Client: The site on our target, the sulfur carrier protein ThiS from Bacteroidales, is mostly loops, with acidic side chains and exposed backbone beside greasy patches. How can a nanobody cover the grease while satisfying the polar groups?

Target: MVMTDVFFMYYVMKIEINGKEIVVEGDSITIGDLLSNCGIDGKGRAVAVGNRVVPKREWQEFIVEDGMKVTVIKAVCGG

Starting nanobody: DVQLQASGGGSVQAGGSLRLSCVASQNILDFVYMGWYRQVPGSQRERVALIFDDSEIYAGSVEGRFTISRDNAKNSIYLQMNNLKPEDSAVYYCRAYDYGNYWGQGTQVTVSS

The predicted pose of the binder on its target:
């Protein structure tokens, strides 16, 4: 263990998903990785962060910050 | 290219107030979110406040003392800092996020006891 490793803290985020607080390691996470970490299949779902609906094509790029509220809605497949 | 210009830093005694401003070169409604960060030499930059739609998120150490706000007509965000403490001394940076990260130049805040 080198001396520089001593002042890097273990970062933990608290993100609310559908009203339930989830603890996530790290200082940032994408929507895509958040869903994966929670075992949520993205197929047939819509995601909002705060009041902003985030299109599925942006899930792998949208960075969720500590303290944000995420809403996952099951979309009805209809044709 | 996005440019952010932060200002309003200075020296103040503990218990005092300062207001930081950050002016963007483009319409701030085009950003997903914006925020204020601070850094003390030798430490990592830490988030102080974030404004996202009409919601605000604060670090626990500043909650109740600092207020982030925005003025869309001036393409600006602000940080009102009240009841300042010596531990609030740092270089403060504004940030804008639009799937890229844009950082302003820092503005020094020094709080003496």
């Amino acid at each position: 263990m080198v001396m520089t490793d001593v002042f890097f803290m273990y970062y933990v985020m608290k993100i609310e998903i559908n009203g339930k607080e989830i603890v996530v390691e790290g200082d940032s996470i994408t929507i895509g990785d958040l869903l994966s970490n929670c075992g949520i299949d993205g197929k047939g779902r819509a995601v909002a962060v705060g009041n902003r609906v985030v299109p599925k094509r942006e899930w792998q790029e949208f960075i969720v910050e500590d303290g944000m509220k995420v809403t996952v809605i099951k979309a009805v497949c209809g044709g | 290219d996005v440019q952010l210009q932060a200002s309003g830093g200075g020296s103040v005694q503990a218990g005092g107030s300062l207001r930081l401003s950050c002016v963007a070169s483009q319409n701030i409604l085009d950003f997903v979110y914006m925020g204020w960060y601070r850094q003390v030499p030798g430490s990592q930059r830490e988030r102080v406040a974030l404004i996202f739609d009409d919601s605000e998120i604060y670090a626990g150490s500043v909650e109740g003392r600092f207020t982030i706000s925005r003025d869309n007509a001036k393409n600006s965000i602000y940080l009102q800092m009240n009841n300042l403490k010596p531990e609030d001394s740092a270089v403060y940076y504004c940030r804008a996020y639009d799937y890229g990260n844009y950082w302003g130049q820092g503005t020094q805040v020094t709080v003496s006891s």

Consultant: We can judge replacements against the baseline, the best design so far. All structures and binding effects here are model predictions, and experiments might disagree. Numbering is sequential along each chain, without an antibody scheme. Replaced residues are always the binder's, and the partners they touch are the target's.

Client: The first round takes Tyr33 to Leu, Phe52 to Asn and Tyr99 to Thr. Tyr33 hydrogen-bonds to target Glu65 and the Ile63 backbone, Phe52 rests on Val49 and Met68, and Tyr99 hydrogen-bonds to Glu58. What happens to complex formation?

Consultant: It is predicted to be disfavoured, and no reliable pose emerges. Removing three rings probably costs too much surface, though the blame cannot be divided.

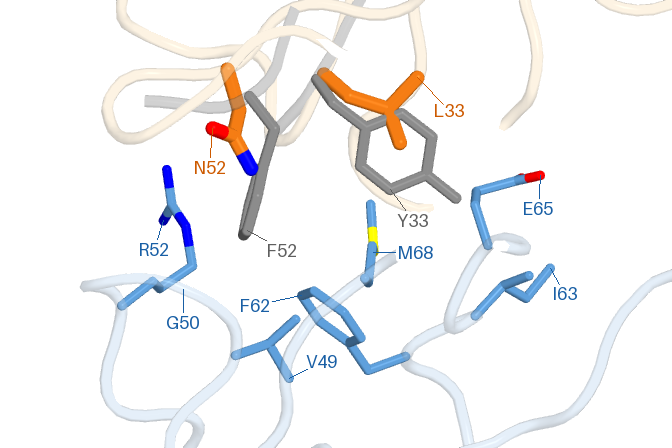
Tyr33 to Leu and Phe52 to Asn, overlaid on the earlier pose near Val49, Glu65 and Met68, with old side chains gray, new ones orange and target residues blue. Throughout, dashed lines are the polar contacts of just the one model drawn; the discussion ignores those that don't recur across predictions.

Client: Next come Leu50 to Glu, Ile57 to Glu and Tyr97 to Phe. Leu50 touches target Glu65, Ile57 touches Gly67 and Met68, and Tyr97 hydrogen-bonds to the Glu61 and Ile63 backbone. Is this harmful?

Consultant: Yes, likely harmful, with the predicted placement uncertain. The new acids may repel this acidic surface, and Phe has no hydroxyl to offer the backbone.

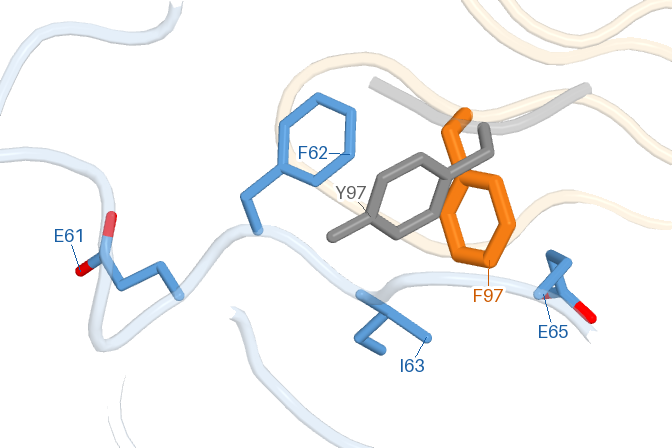
Tyr97 to Phe, overlaid on the earlier pose near Glu61 and Ile63.

Client: Does Tyr33 to His alone raise, lower or preserve binding? Besides its hydrogen bonds, that tyrosine packs against target Glu65 and Met68.

Consultant: It lowers predicted binding and leaves no dependable pose. Histidine is aromatic and polar, but perhaps too short to reach the same partners.

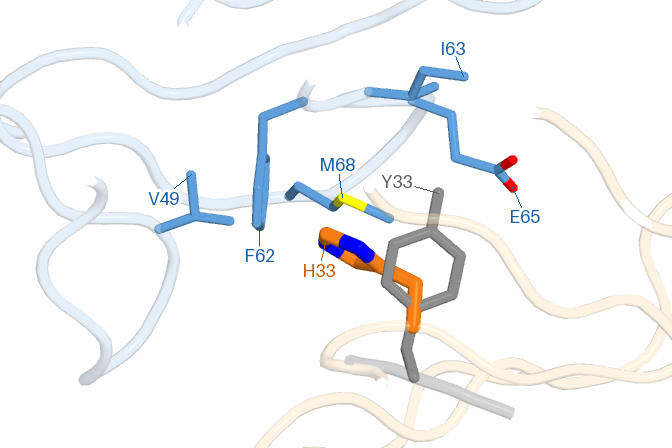
Tyr33 to His beside Ile63, Glu65 and Met68.

Client: Consider Phe31 to Tyr, Tyr33 to Glu and Leu50 to Val. Phe31 only grazes target Arg52, while the other two meet Glu65. Weaker or stronger?

Consultant: Weaker, by prediction, with no clear docking. An acid facing Glu65 is a plausible cause, though it is not isolated.

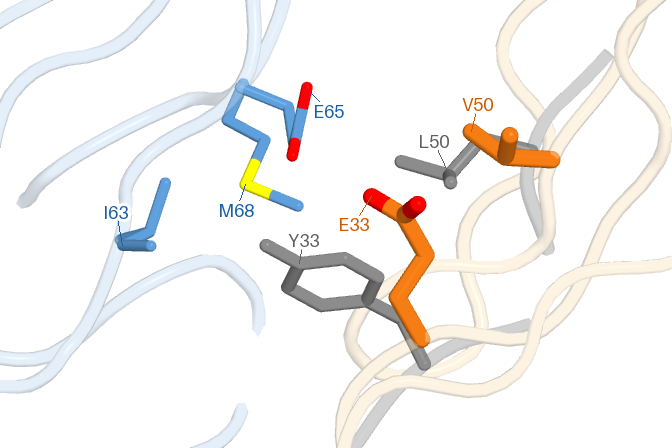
Tyr33 to Glu and Leu50 to Val, overlaid on the earlier pose near Glu65 and Met68.

Client: Suppose the baseline acquires Asp30 to Asn, Phe52 to Tyr and Ile57 to Val. Asp30 has no stable partner, Phe52 covers target Val49 and Met68, and Ile57 covers Gly67 and Met68. Which way does binding move?

Consultant: Sharply upward, most likely, and all three enter the baseline. Tyr52 keeps the old packing, adds Gly50 and hydrogen-bonds to the Lys69 backbone. Val57 touches only Gly67, Asn30 stays unengaged, and binder Asp53 loses its salt bridge to target Arg52. The new hydrogen bond may contribute, but this round cannot assign credit.

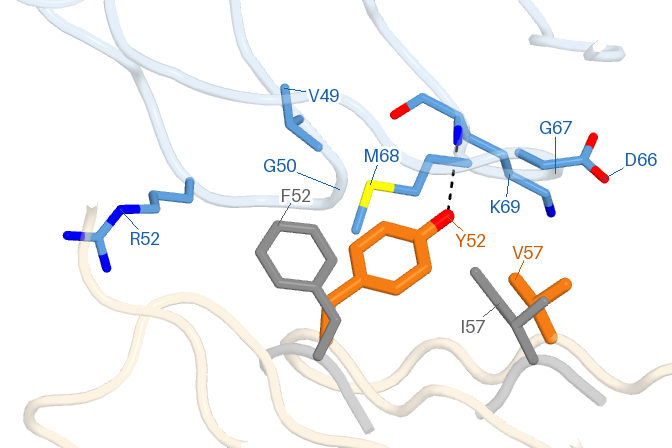
Phe52 to Tyr and Ile57 to Val beside Val49, Gly50, Gly67, Met68 and Lys69.

Client: Do Tyr33 to Lys, Tyr52 to Gln and Val57 to Ile help or hurt? Both tyrosines touch target Met68 and bond to backbone, and Val57 meets Gly67.

Consultant: They are predicted to hurt badly, with no settled pose. Flexible polar chains probably substitute poorly for flat rings, even though lysine could pair with Glu65.

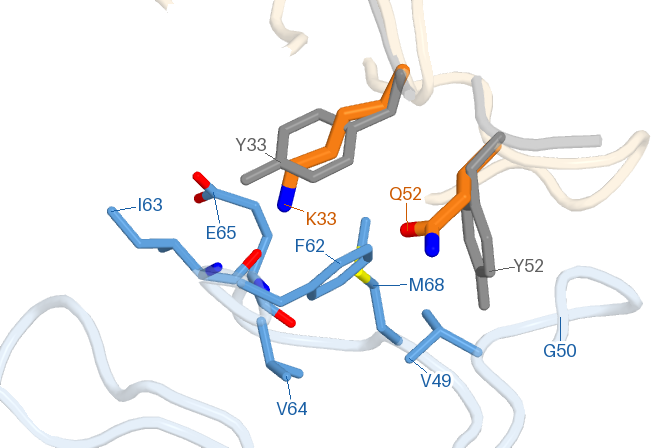
Tyr52 to Gln and Tyr33 to Lys, overlaid on the earlier pose near Val49, Glu65 and Met68.

Client: How does Tyr52 to Gly affect complex formation? The ring lies across target Val49, Gly50 and Met68.

Consultant: It is predicted to be strongly disfavoured, and the placement becomes unreliable. Glycine presumably leaves that patch bare and cannot reach Lys69.

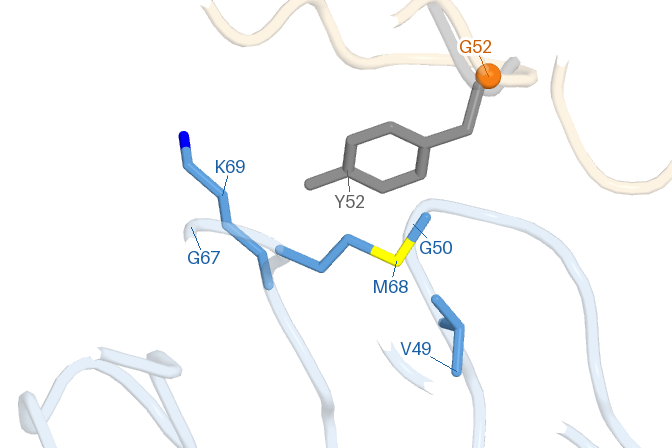
Tyr52 to Gly, overlaid on the earlier pose near Val49, Met68 and Lys69.

Client: Is Asp53 to Thr harmful? The aspartate now touches target Asn51 and hydrogen-bonds to the backbone of Asn51 and Arg52.

Consultant: No, it is predicted to be beneficial, and it joins the baseline. Thr53 keeps the Asn51 bond and packs on both residues. With the salt bridge already gone, a neutral side chain carrying a methyl may be easier to bury than a charge.

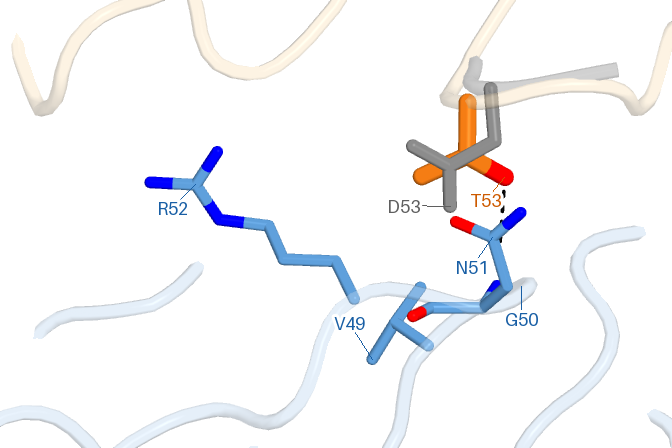
Asp53 to Thr beside Asn51 and Arg52.

Client: What do Tyr52 to Phe, Ser55 to Ala and Tyr99 to His do to binding? Tyr52 bonds to target Lys69, Ser55 has no regular partner, and Tyr99 lies against Glu58, Glu61 and Phe62.

Consultant: They lower it greatly in the prediction, leaving no trustworthy pose. Two hydrogen-bonding tyrosine hydroxyls disappear together, which may explain it.

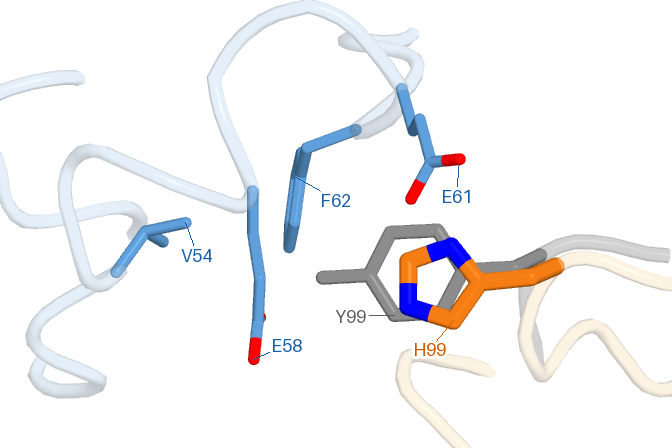
Tyr99 to His, overlaid on the earlier pose near Glu58, Glu61 and Phe62.

Client: Does Tyr99 to Leu alone weaken or strengthen binding? The tyrosine both packs on and hydrogen-bonds to target Glu58.

Consultant: It is expected to weaken it severely, with no convincing pose. Leucine cannot bond to Glu58, which in this baseline may leave the acid without a partner.

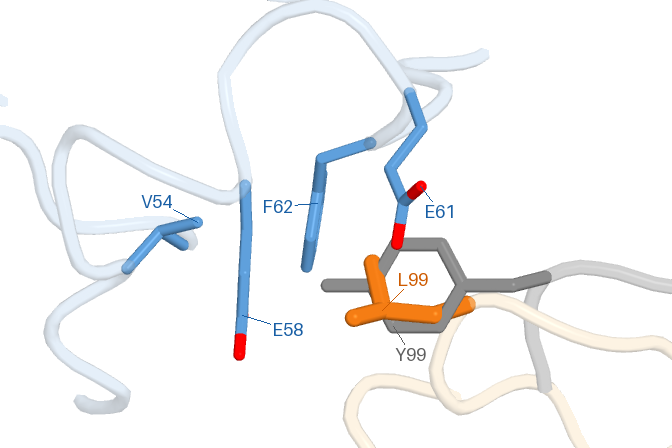
Tyr99 to Leu beside Glu58, Glu61 and Phe62.

Client: Imagine Tyr33 to Thr, Leu50 to Val and Tyr52 to Ala, at three positions that all touch target Met68. Where does binding go?

Consultant: Far downward, most likely, and the docking is unresolved. Shrinking all three probably uncovers the methionine and sacrifices the tyrosines' hydrogen bonds.

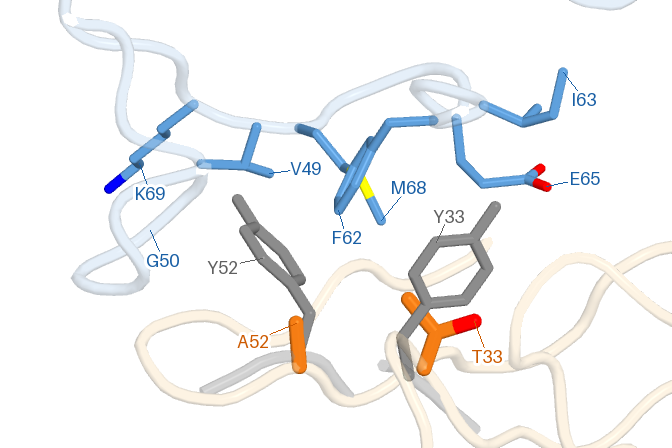
Tyr33 to Thr and Tyr52 to Ala, overlaid on the earlier pose near Glu65, Met68 and Lys69.

Client: Do Leu50 to Ile, Arg95 to Tyr and Tyr99 to Leu help or hurt? Leu50 touches target Glu65 and Met68, Arg95 forms a salt bridge with Glu65, and Tyr99 bonds to Glu58.

Consultant: They hurt heavily in the model, which finds no firm pose. Losing the salt bridge may matter, but Leu99 alone already does serious damage in this baseline.

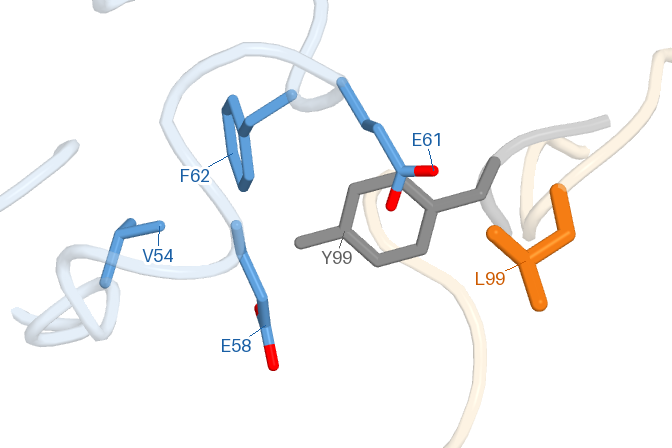
Tyr99 to Leu, overlaid on the earlier pose near Glu58 and Phe62.

Client: How does complex formation respond to Val32 to Ala, Tyr52 to Phe and Val57 to Arg? Val32 touches target Arg52 and Phe62, Tyr52 bonds to Lys69, and Val57 rests on Gly67.

Consultant: It is predicted to be strongly disfavoured, without a credible pose. Reduced packing, the missing hydroxyl or a bulky charge near Lys69 could each contribute.

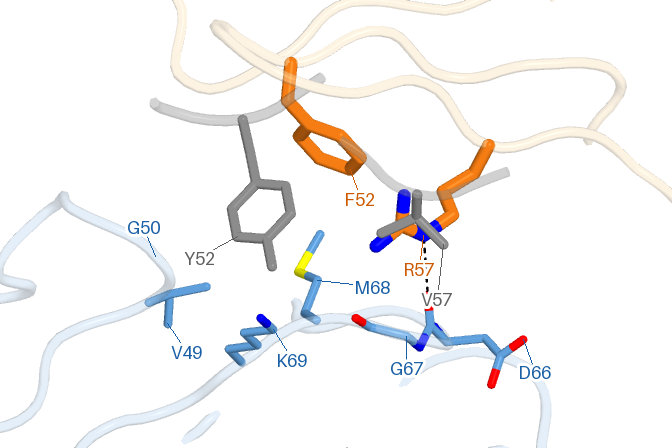
Tyr52 to Phe and Val57 to Arg beside Gly67, Met68 and Lys69.

Client: Are Leu29 to Thr, Val32 to Tyr and Tyr99 to Leu harmful together? Leu29 makes no lasting contact, Val32 meets target Arg52 and Phe62, and Tyr99 bonds to Glu58.

Consultant: No, they are predicted to be beneficial, and all three are carried forward. Tyr32 spreads across Arg52, Val54, Glu58 and Phe62 and hydrogen-bonds to Glu58. Leu99 still packs on Glu58, Glu61 and Phe62. The backbones of binder Thr29 and Phe31 now bond to target Arg52, and Tyr97 gains contact with Phe62. My inference is that Tyr32 takes over the Glu58 bond, making leucine acceptable at 99, although no variant tests Tyr32 alone.

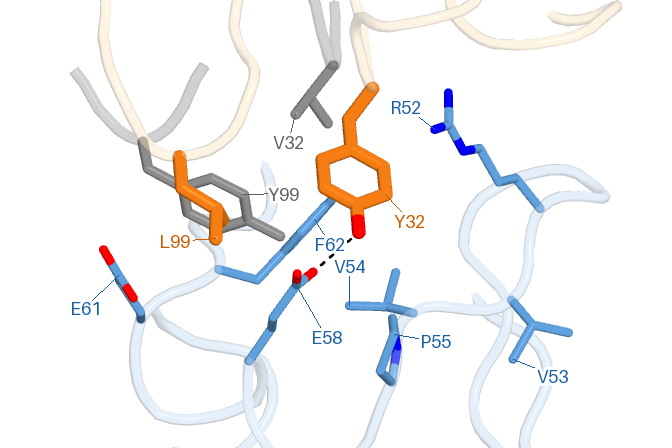
Val32 to Tyr and Tyr99 to Leu beside Arg52, Val54, Glu58 and Phe62.

Client: What does Tyr97 to Val do to binding? The tyrosine packs on target Phe62 and Ile63 and bonds to the Glu61 and Ile63 backbone.

Consultant: It lowers predicted binding greatly. Val97 has no persistent contact, and binder Tyr32, Leu50 and Leu99 each lose some packing. Valine seems too short, and the ring may also brace its neighbours.

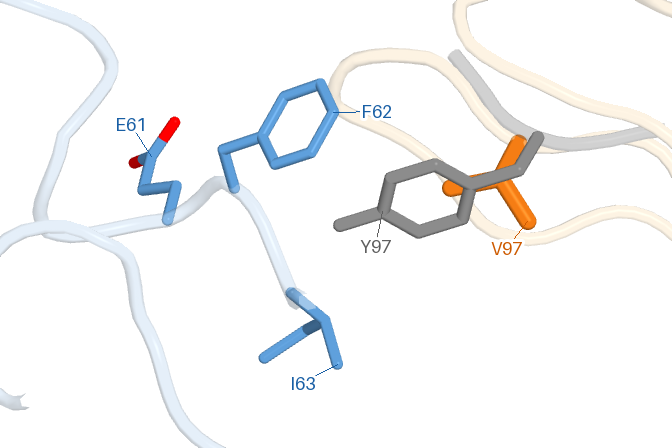
Tyr97 to Val beside Glu61, Phe62 and Ile63.

Client: Does Tyr52 to Ile weaken or strengthen it? That tyrosine still covers target Val49, Gly50 and Met68 and bonds to Lys69.

Consultant: It weakens it considerably, by prediction. Ile52 keeps Val49 and Met68 but loses Gly50 and Lys69. Binder Leu50 also loses its packing, and Thr53 its hydrogen bond. Hydrophobicity alone appears insufficient here.

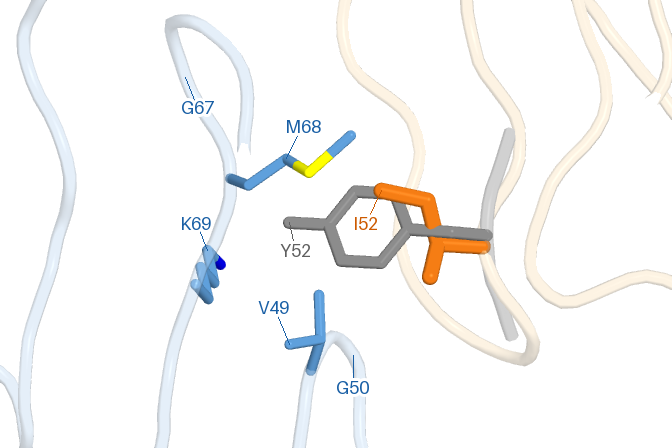
Tyr52 to Ile beside Val49, Gly50, Met68 and Lys69.

Client: And if the baseline acquires only Tyr52 to Phe, at that same patch by the target's Lys69 backbone?

Consultant: Binding most likely moves downward, though less than with isoleucine. Phe52 retains all the packing but loses the Lys69 bond. Binder Tyr33 also loses Phe62 and its Ile63 bond, and Tyr32 its Glu58 packing. This isolates the hydroxyl, which may steady the wider interface.

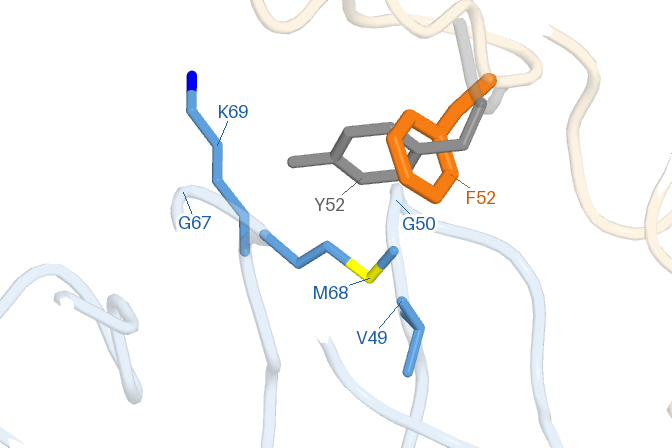
Tyr52 to Phe beside Val49, Gly50, Met68 and Lys69.

Client: Do Tyr33 to Val, Tyr52 to Val and Leu99 to His help or hurt? The tyrosines flank target Met68, and Leu99 touches Glu58, Glu61 and Phe62.

Consultant: They are expected to hurt badly, with no secure pose. Valines probably supply neither the reach nor the hydrogen bonds, and the histidine's share is unknown.

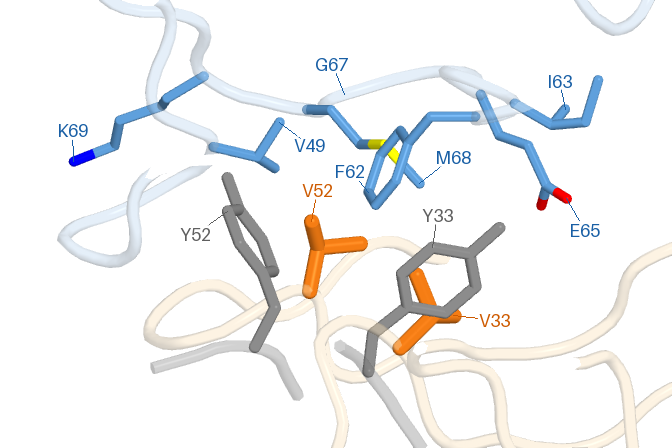
Tyr52 to Val and Tyr33 to Val, overlaid on the earlier pose near Glu65, Met68 and Lys69.

Client: What about complex formation with Asp54 to Asn, Tyr97 to Met and Leu99 to Pro? Asp54 just brushes target Asn51, while Tyr97 and Leu99 both contact Glu61 and Phe62.

Consultant: It is predicted to be strongly disfavoured, and the placement is uncertain. Methionine lacks the tyrosine's hydroxyl, and proline may distort CDR3.

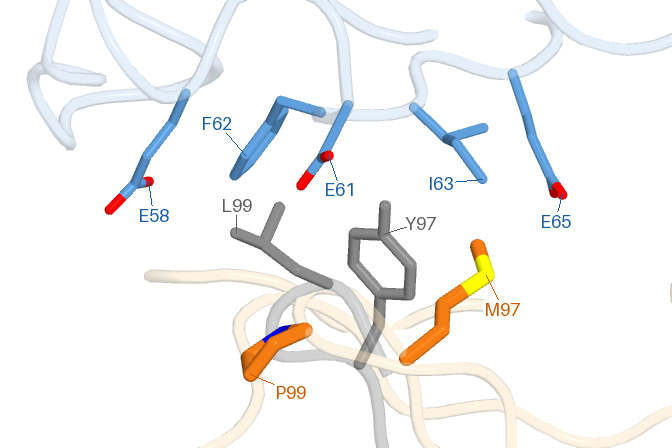
Tyr97 to Met and Leu99 to Pro, overlaid on the earlier pose near Glu61, Phe62 and Ile63.

Client: Which design comes out best, and what does this target want?

Consultant: The best carries Leu29 to Thr, Asp30 to Asn, Val32 to Tyr, Phe52 to Tyr, Asp53 to Thr, Ile57 to Val and Tyr99 to Leu. It is predicted to bind far better than the start, with a confidently modelled interface.

Final nanobody: DVQLQASGGGSVQAGGSLRLSCVASQNITNFYYMGWYRQVPGSQRERVALIYTDSEVYAGSVEGRFTISRDNAKNSIYLQMNNLKPEDSAVYYCRAYDLGNYWGQGTQVTVSS

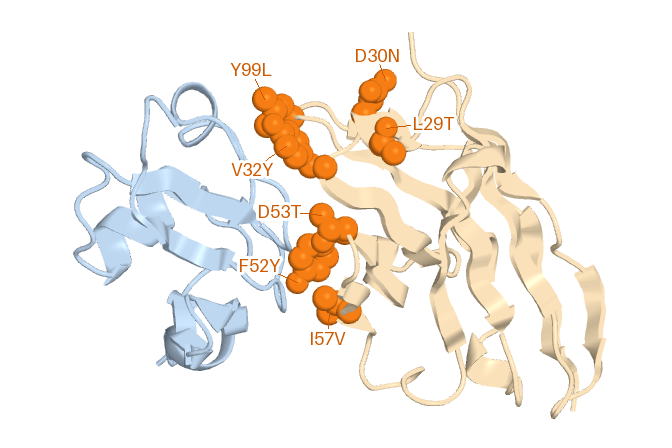
The whole final complex, with the target pale blue, the binder pale orange and side chains that differ from the start as orange spheres.

Consultant: The predictions favour tyrosines that pack with the ring and hydrogen-bond through the hydroxyl. Binder Tyr33 serves target Ile63, Glu65 and Met68. Tyr52 covers Val49, Gly50 and Met68 and reaches the Lys69 backbone, while Tyr97 holds the stretch from Glu61 to Ile63. Target Glu58 appears to need a tyrosine partner too, from binder position 99 or 32.

Around these, the predictions favour neutral Thr over Asp at 53. The best design also keeps Leu50 against target Met68, small Val57 against Gly67, Arg95 paired with Glu65 and Arg47 bonded to the Asp66 backbone, though none is tested alone. Avoid shrinking the rings at 33, 52 and 97, removing the hydroxyl at 52, or leaving Glu58 unpartnered. Acids near Glu65 also look unwise, on the weaker evidence of combined replacements.